# Mutating a nanobody against a Psychrobacter surface adhesin

The target was a Surface-adhesin E family protein from Psychrobacter.

Target sequence: MTRLLVFSLVLCSAQAYAAKWVQLADDDDSSFYIDIDSVRSISPYLVGSSSTDRYLSVFSRIDFNDGARLSSGEAYTHTIQYNYINCDMGSYFVKSFRMYNNREVVASDDYTIEDESEFKIAYPTTPPDDIIKTICV

Starting nanobody (the binder), numbered sequentially along the chain: EVKLVESGGGLVQPGGSLRLSCAASGSIYSLYKMGWYRQTPGKQRDLVADISSRGSTKYGDSVKGRFTISRDNTKNTVYLQMNSLKPEDTAVYYCYGSFLGLQIYWGQGTQVTVSS

Predicted structure:
């Protein structure tokens, strides 16, 4: 009896973090999500800023309904981005991305940021604007 | 780095037509979406039309039925046929391309002026 209880407790404690994908938009070809549990405050100093602006980070995801192909012909099914958001300016910076074919990474990049001037304006009706409207409350 | 080059803007009379073109270069990844936004002074950029690499289209309400977007994936080029032009269509038209929905590239803009 004691060994069975110890086994059960170990199994319960071994759960890993799971993303909580919330859909923000779709069209005929794709669906766009954020991981709402991934939203974090980040220090302005991380983006070379001395302002009092509110900066957040968040993961986003795009699923391609019937998959997609690179110009090389290589297939991919979805992409995940790691994004910095300036809630006060309505701007964003894509820090990194990964492209997946199911579970396999087929392309990725990570971008260095020097300062906040590298943030881009999130124009209305674009996916980054949907993120800002959702998390910058 | 991705570069977008617009052409085809200009001055036209009400009821006239224009065709805008935008060619993308420098991308090692296919642009998933390409399209057009427009902006008048003192206002935000608004969607005119976009088209996916699979040909799925979306139009702003004020241009639906008058404008037609198309693309040539082999040339990485998007086209906007603008018919029945009105003075309120006067704006700077910006080409845009999207790689990952959030990796968005903008052209420098081309002026379209509709006046008699």
């Amino acid at each position: 009896m004691t060994r069975l209880l110890v086994f059960s407790l170990v199994l319960c404690s071994a759960q890993a973090y799971a993303a909580k994908w919330v859909q923000l938009a779709d069209d005929d070809d794709s669906s766009f999500y954020i991981d709402i549990d991934s939203v974090r405050s980040i220090s302005p100093y991380l983006v070379g800023s001395s302002s009092t602006d509110r900066y957040l980070s968040v993961f986003s995801r795009i699923d391609f309904n019937d998959g997609a192909r690179l110009s090389s012909g290589e297939a991919y099914t979805h992409t995940i981005q790691y994004n910095y958001i300036n809630c006060d300016m309505g701007s964003y910076f894509v820090k990194s991305f990964r492209m997946y074919n199911n579970r396999e990474v087929v392309a990725s990049d990570d971008y260095t940021i020097e300062d906040e001037s590298e943030f881009k304006i999130a124009y209305p009706t674009t996916p980054p604007d949907d993120i800002i409207k959702t998390i910058c409350v | 780095e991705v570069k977008l080059v617009e052409s085809g803007g200009g001055l036209v009379q009400p009821g006239g037509s224009l065709r805008l073109s935008c060619a993308a270069s420098g991308s090692i990844y296919s642009l998933y979406k390409m399209g057009w936004y427009r902006q008048t002074p003192g206002k935000q950029r608004d969607l005119v039309a976009d088209i996916s690499s699979r040909g799925s289209t979306k139009y702003g309400d004020s241009v639906k039925g008058r404008f037609t977007i198309s693309r040539d994936n082999t040339k990485n080029t998007v086209y906007l046929q603008m018919n029945s032009l009105k003075p309120e269509d006067t704006a700077v038209y910006y080409c845009y391309g999207s790689f990952l929905g959030l990796q968005i590239y903008w052209g420098q803009g081309t002026q379209v002026t509709v006046s008699s």

All structures and outcomes here were computed rather than measured, so real binding may differ.

1. The binder's Ser56 was mutated to Ala and Gly101 to Gln. Computed binding went down. Ser56, in CDR2, had hydrogen-bonded to target Asp28, which alanine, lacking a hydroxyl, could not do. In CDR3, Gln101 added a hydrogen bond to target Ser30 and packed against Ile62, where glycine had made only glancing contact. Either the lost bond or the added bulk may have been costly. The starting sequence remained the working design.

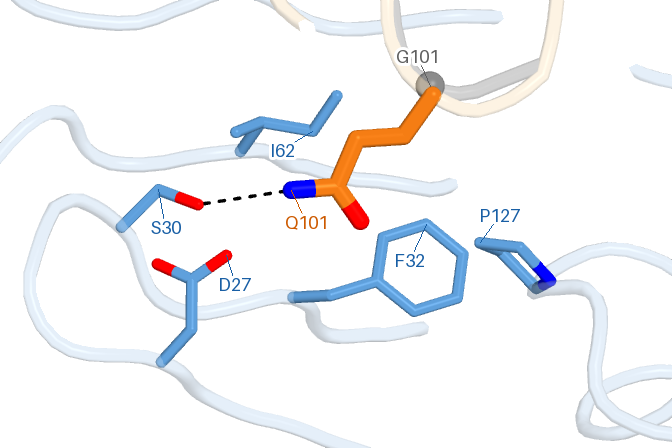
Gly101 to Gln near target Ser30 and Ile62, with the old side chain gray, the new one orange and target residues blue. Each close-up shows one of several predicted models, with close polar atoms joined by dashes; the text counts only contacts that most of the models share.

2. Ser30 to Gly with Arg54 to Lys ranked higher. In CDR1, Ser30 gave up its hydrogen bond to the backbone of target Ser71, but neighboring Tyr29 gained a backbone-to-backbone bond with that residue. Glycine's flexibility may have let the loops fit together. In CDR2, Lys54 replaced arginine's salt bridge to target Asp66 with hydrogen bonds to the backbone of Asn65 and Gly67. Both mutations entered the working design.

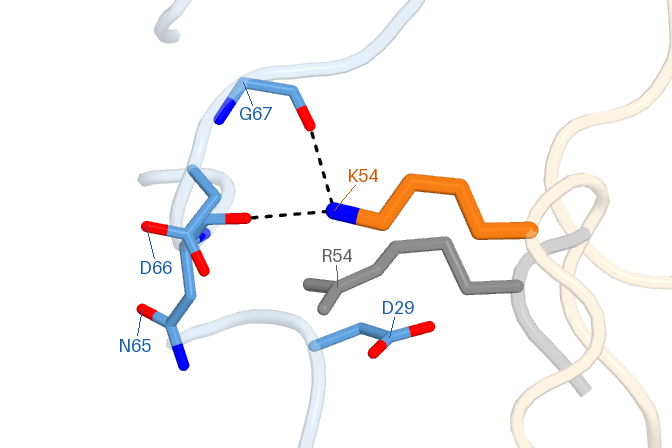
Arg54 to Lys beside target Asn65, Asp66 and Gly67.

3. The calculation disfavored Tyr29 to Gly with Tyr32 to Phe, both in CDR1. Tyr29 had lain against target Leu70, Phe97 and Ala107, and glycine lost that packing and the backbone bond to Ser71. Tyr32 had hydrogen-bonded to target Asp29 and rested on Phe64 and Ala68, whereas Phe32 held no lasting contact. Binder Ile28, Phe99 and Gln103 also lost contacts, suggesting that the loosening spread into CDR3.

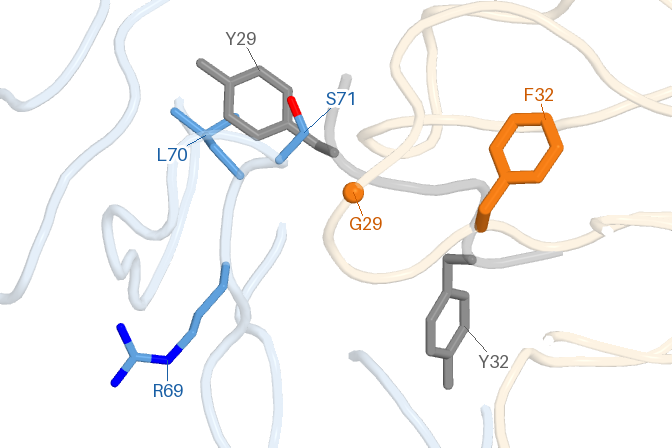
Tyr29 to Gly and Tyr32 to Phe near target Arg69, Leu70 and Ser71, with the old binder overlaid on the new pose.

4. With Ile28 to Ser and Gly30 to Asp, computed binding went down. Asp30 hydrogen-bonded to target Ser71, which glycine had only brushed. However, the backbone bonds from binder positions 28 and 29 to Ser71 disappeared, along with Tyr29's packing on Leu70. The new bond apparently did not repay the disturbance to CDR1.

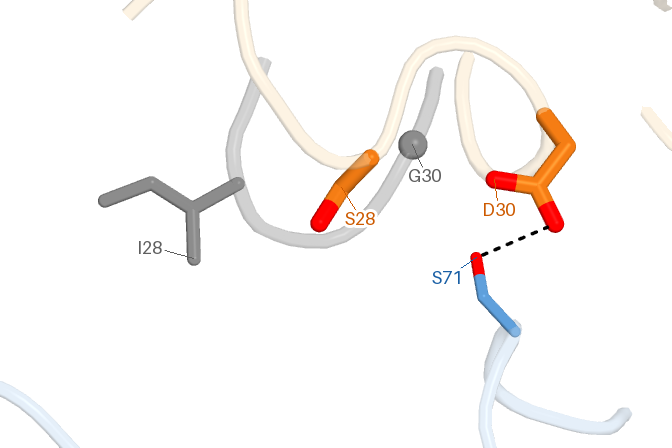
Gly30 to Asp and Ile28 to Ser beside target Ser71.

5. A design combining Tyr32 to Phe and Phe99 to Tyr ranked lower. This time Phe32 stayed against target Phe64 and Ala68, though it could not hydrogen-bond to Asp29. In CDR3, Phe99 had packed on target Phe97 and Met99, but tyrosine found no stable contact, perhaps because its hydroxyl suited that nonpolar patch poorly. Binder Ile28 also lost its backbone bond to target Ser71.

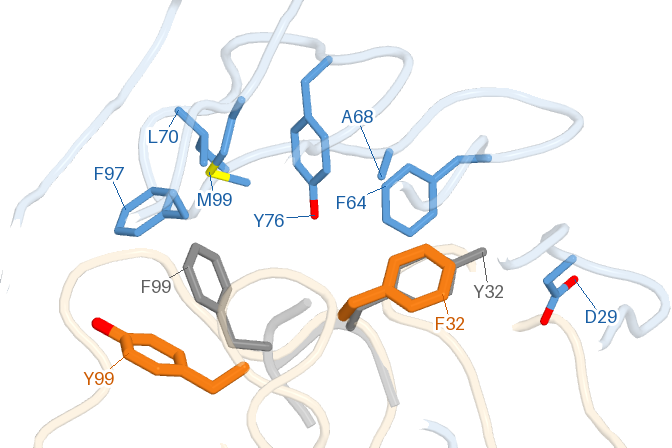
Tyr32 to Phe and Phe99 to Tyr among target Asp29, Phe64, Ala68, Phe97 and Met99.

6. Gly30 to Asn together with Lys33 to Asn was disfavored by the calculation. Lys33, in CDR1, had formed a salt bridge with target Asp27, and the shorter, neutral asparagine hardly reached it. Asn30 leaned on target Ser71, while binder Tyr29 again lost its backbone bond there. Either loss could have outweighed binder Leu100's new packing on target Gln81.

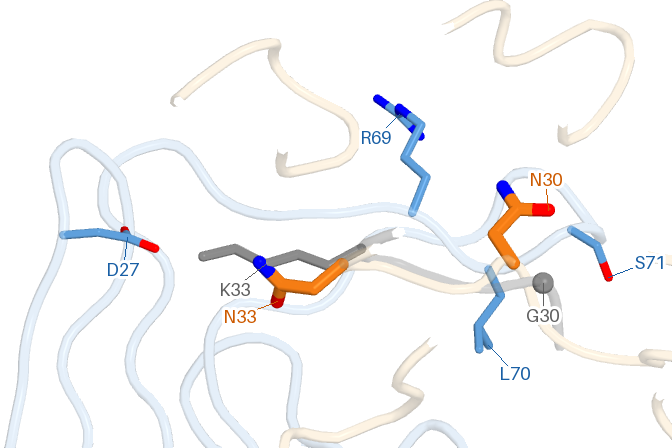
Gly30 to Asn and Lys33 to Asn near target Ser71 and Asp27.

7. Tyr29 was changed to Phe and Phe99 to Leu, and the design ranked lower. Phe29 preserved tyrosine's packing and added target Met99, although the backbone bonds from positions 28 and 29 to target Ser71 were lost. Leu99 fell away from target Phe97 and Met99, and gains elsewhere did not compensate. Since neither tyrosine nor leucine held that patch, it may require a ring that is entirely nonpolar.

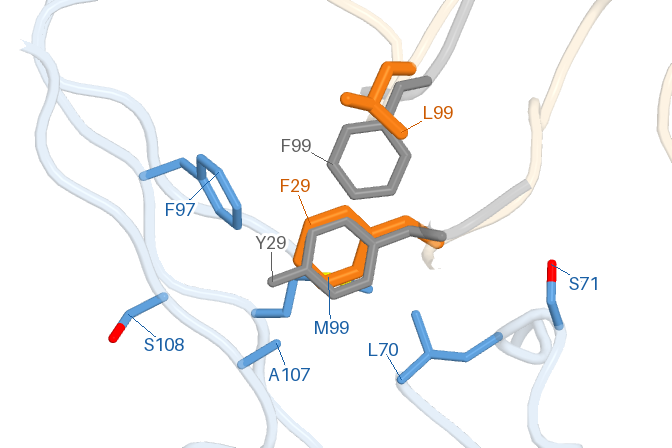
Tyr29 to Phe and Phe99 to Leu near target Leu70, Phe97, Met99 and Ala107.

8. Computed binding went down for Gly101 to Leu with Ile104 to Glu, both in CDR3. Leu101 packed on target Ile62. Glu104 kept isoleucine's packing on target Thr126 and Pro128 and its backbone bond to Lys120, and added another to Tyr92. The binder's framework Tyr37 lost its hydrogen bond to target Thr125, but the contacts offered no clear explanation for the drop.

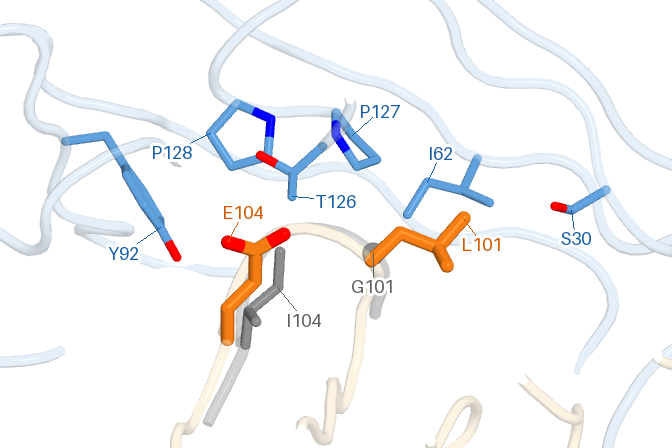
Ile104 to Glu and Gly101 to Leu near target Ile62, Tyr92, Thr126 and Pro128.

9. Lys54 back to Arg, paired with Gln103 to Asp, left the ranking about level. In CDR3, Asp103 retained glutamine's packing on target Val94 and added a salt bridge to Lys120 and a hydrogen bond to Tyr92. Arg54 bonded to the backbone of target Asp66 but lay near Arg69, another positive charge. Binder Asp50 likewise approached target Asp29. These repulsions and some lost contacts may have offset the gains, and the working design was unchanged.

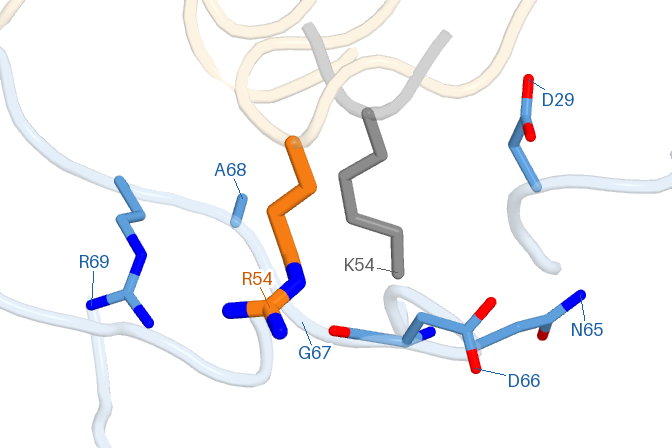
Lys54 to Arg beside target Asp66, Gly67, Ala68 and Arg69.

10. Gly30 to Val with Lys33 to Ile ranked far lower. The binder could not be placed reliably, so no new contacts could be read. Isoleucine could not have supplied lysine's salt bridge to target Asp27, and branched valine may have restricted the loop near Ser71, but both explanations were inferences from chemistry.

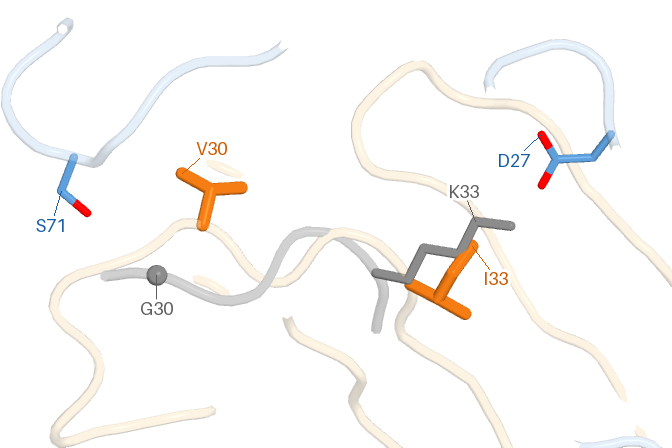
Gly30 to Val and Lys33 to Ile, with target Asp27 and Ser71.

11. The calculation disfavored Gly30 back to Ser combined with Gln103 to Arg. Ser30 hydrogen-bonded to target Ser71 through both side chain and backbone, yet Tyr29 lost its own backbone bond there, as it had with Asp30 and Asn30. Arg103 extended the packing from target Val94 to Tyr111, while binder Ile104 lost its backbone bond to target Lys120. Better contacts at the mutated sites seemed to come at their neighbors' expense.

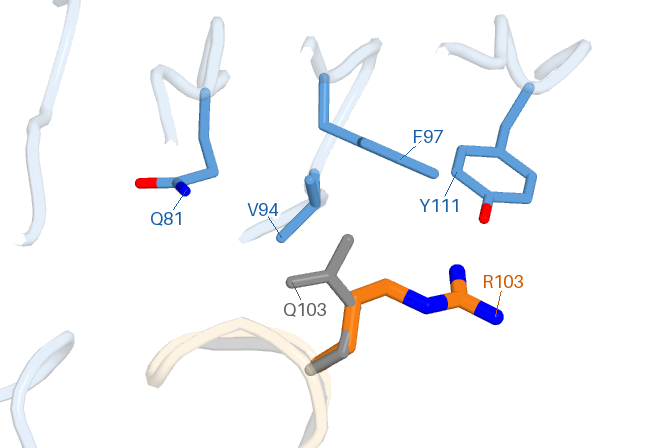
Gln103 to Arg near target Val94 and Tyr111.

12. Gln103 to Thr and Ile104 to Glu were introduced together, and computed binding went up. The smaller Thr103 packed on target Thr126 instead of Val94. Glu104 kept only the backbone bond to target Lys120. Elsewhere, binder Lys58 gained a salt bridge to target Asp27, Arg45 a hydrogen bond to Tyr123, and Leu100 a backbone bond to Thr79, although Tyr37 and Leu102 lost contacts. Glu104 had also appeared in the lower-ranked design 8, so its contribution was uncertain. Both mutations joined the working design.

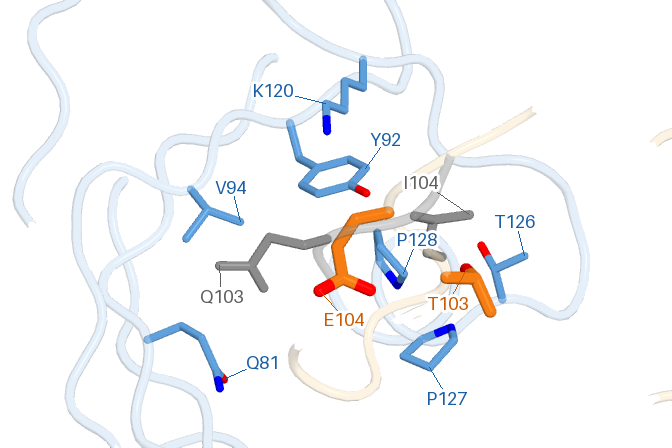
Ile104 to Glu and Gln103 to Thr near target Val94, Lys120 and Thr126.

13. For Lys33 to Tyr with Thr103 to Tyr, computed binding held roughly steady. Tyr33 exchanged the salt bridge for hydrogen bonds to target Asp27 and Ser30, suggesting that a long hydrogen-bond donor could stand in for the charge. Tyr103 packed on target Pro127 as well as Thr126, and binder Tyr37 regained its bond to target Thr125. Neither mutation was carried forward.

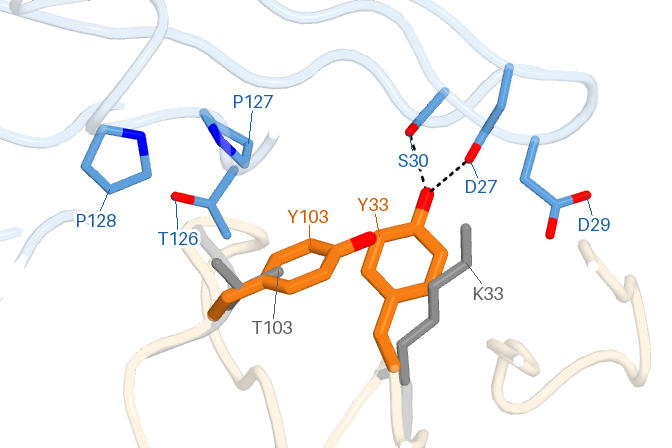
Thr103 to Tyr and Lys33 to Tyr near target Asp27, Ser30, Thr126 and Pro127.

14. With Gly101 to Ser and Leu102 to Gln, computed binding went down sharply. Leu102, in CDR3, had nestled among target Phe32, Ile62, Gln81 and Pro128. Gln102 hydrogen-bonded to Ser60 and Gln81 but left Ile62 and Pro128, while Ser101 packed on Ile62. Binder Tyr29, Lys58 and Leu100 lost polar contacts. Burying an amide in a largely nonpolar pocket may have cost more than its bonds returned, though Ser101 could also have contributed.

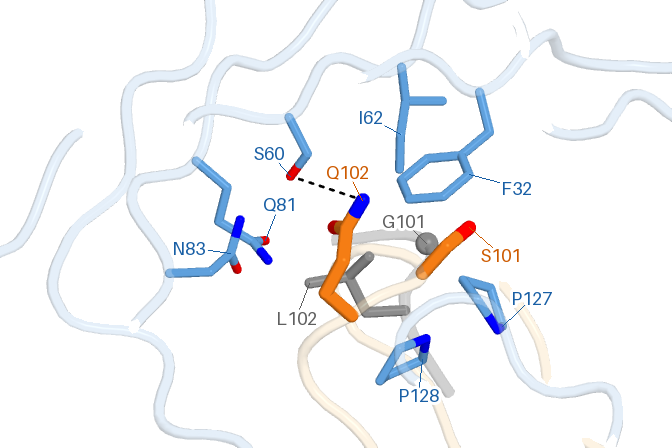
Leu102 to Gln and Gly101 to Ser among target Phe32, Ser60, Ile62 and Gln81.

15. Leu100 to Asn with Glu104 back to Ile was favored by the calculation. Asn100 still packed on target Thr79 and Gln81, polar neighbors that may suit an amide, but lost Phe97 and the backbone bond to Thr79. Ile104 packed on target Thr126 instead of bonding to Lys120. In CDR1, Tyr29 took up contact with target Phe97, and backbone bonding to Ser71 shifted from Tyr29 to Ser27 and Ile28. Binder Lys58 lost its salt bridge. The benefit could not be assigned to either mutation alone, and both entered the working design.

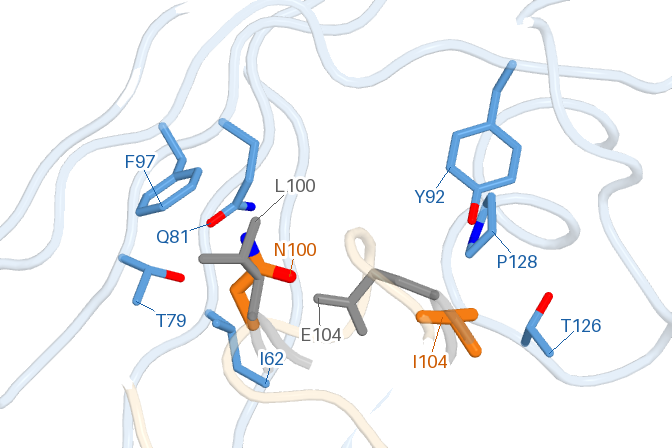
Leu100 to Asn and Glu104 to Ile near target Thr79, Gln81, Phe97 and Thr126.

16. Ser56 to Tyr with Leu102 to Tyr ranked far lower. Tyr56 packed on target Asp29 and hydrogen-bonded to Asp66, where serine had made little contact. Tyr102 spread beyond leucine's site to target Val94, Pro127 and Ile131 and bonded to Asn83, but lost the backbone bond to Tyr92. Binder Ser27 and Ile28 let go of target Ser71, although Tyr29 bonded there again. The larger rings may have pushed the binder out of position despite touching more of the target.

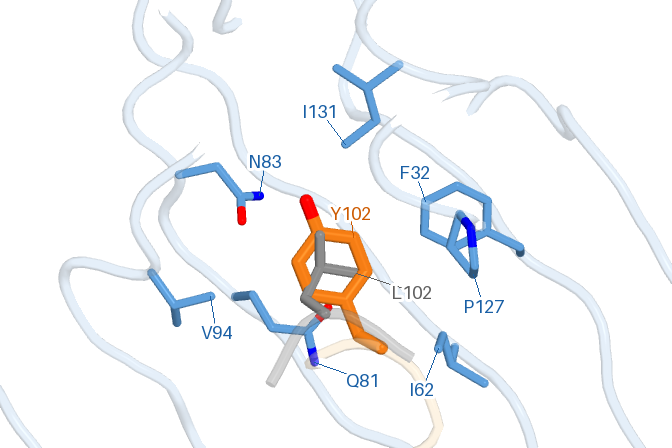
Leu102 to Tyr among target Phe32, Gln81, Asn83, Val94 and Ile131.

The best overall was design 15, which ranked far higher than the start and had a confidently predicted interface. It carried Ser30 to Gly, Arg54 to Lys, Leu100 to Asn and Gln103 to Thr.

Final sequence: EVKLVESGGGLVQPGGSLRLSCAASGSIYGLYKMGWYRQTPGKQRDLVADISSKGSTKYGDSVKGRFTISRDNTKNTVYLQMNSLKPEDTAVYYCYGSFNGLTIYWGQGTQVTVSS

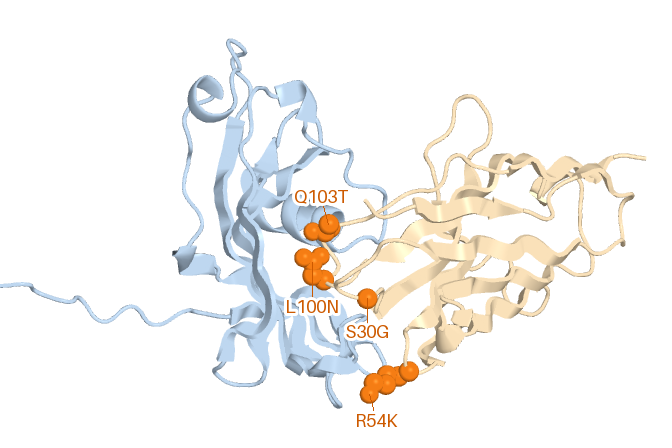
The whole final complex, with the target pale blue, the binder pale orange and side chains that differ from the start as orange spheres.

Because mutations came in pairs, the preferences at individual positions remained inferences. The predictions favored aromatic packing from binder Tyr29 and Phe99 around target Phe97 and Met99, and from Tyr32 on Phe64 and Ala68. They favored a medium-sized nonpolar leucine at 102, against target Phe32, Tyr92 and Pro128, with compact Asn100 and Thr103 nearby. Target Asp27 was best met by a long donor at 33, lysine or possibly tyrosine, and the backbone near Asp66 by Lys54. Binder Ile104 and framework Tyr37, Gln44, Arg45 and Trp106 covered the target loop from Tyr123 to Thr126.

The predictions also favored glycine at 30, where it appeared to help CDR1 bond to target Ser71 through its backbone, and at 101, where every replacement belonged to a lower-ranked design. They disfavored designs that removed the ring at 29, replaced Phe99, put a short or nonpolar residue at 33, or placed a polar or bulky one at 102. Extra contacts at one site often failed to raise computed binding when established ones were lost elsewhere.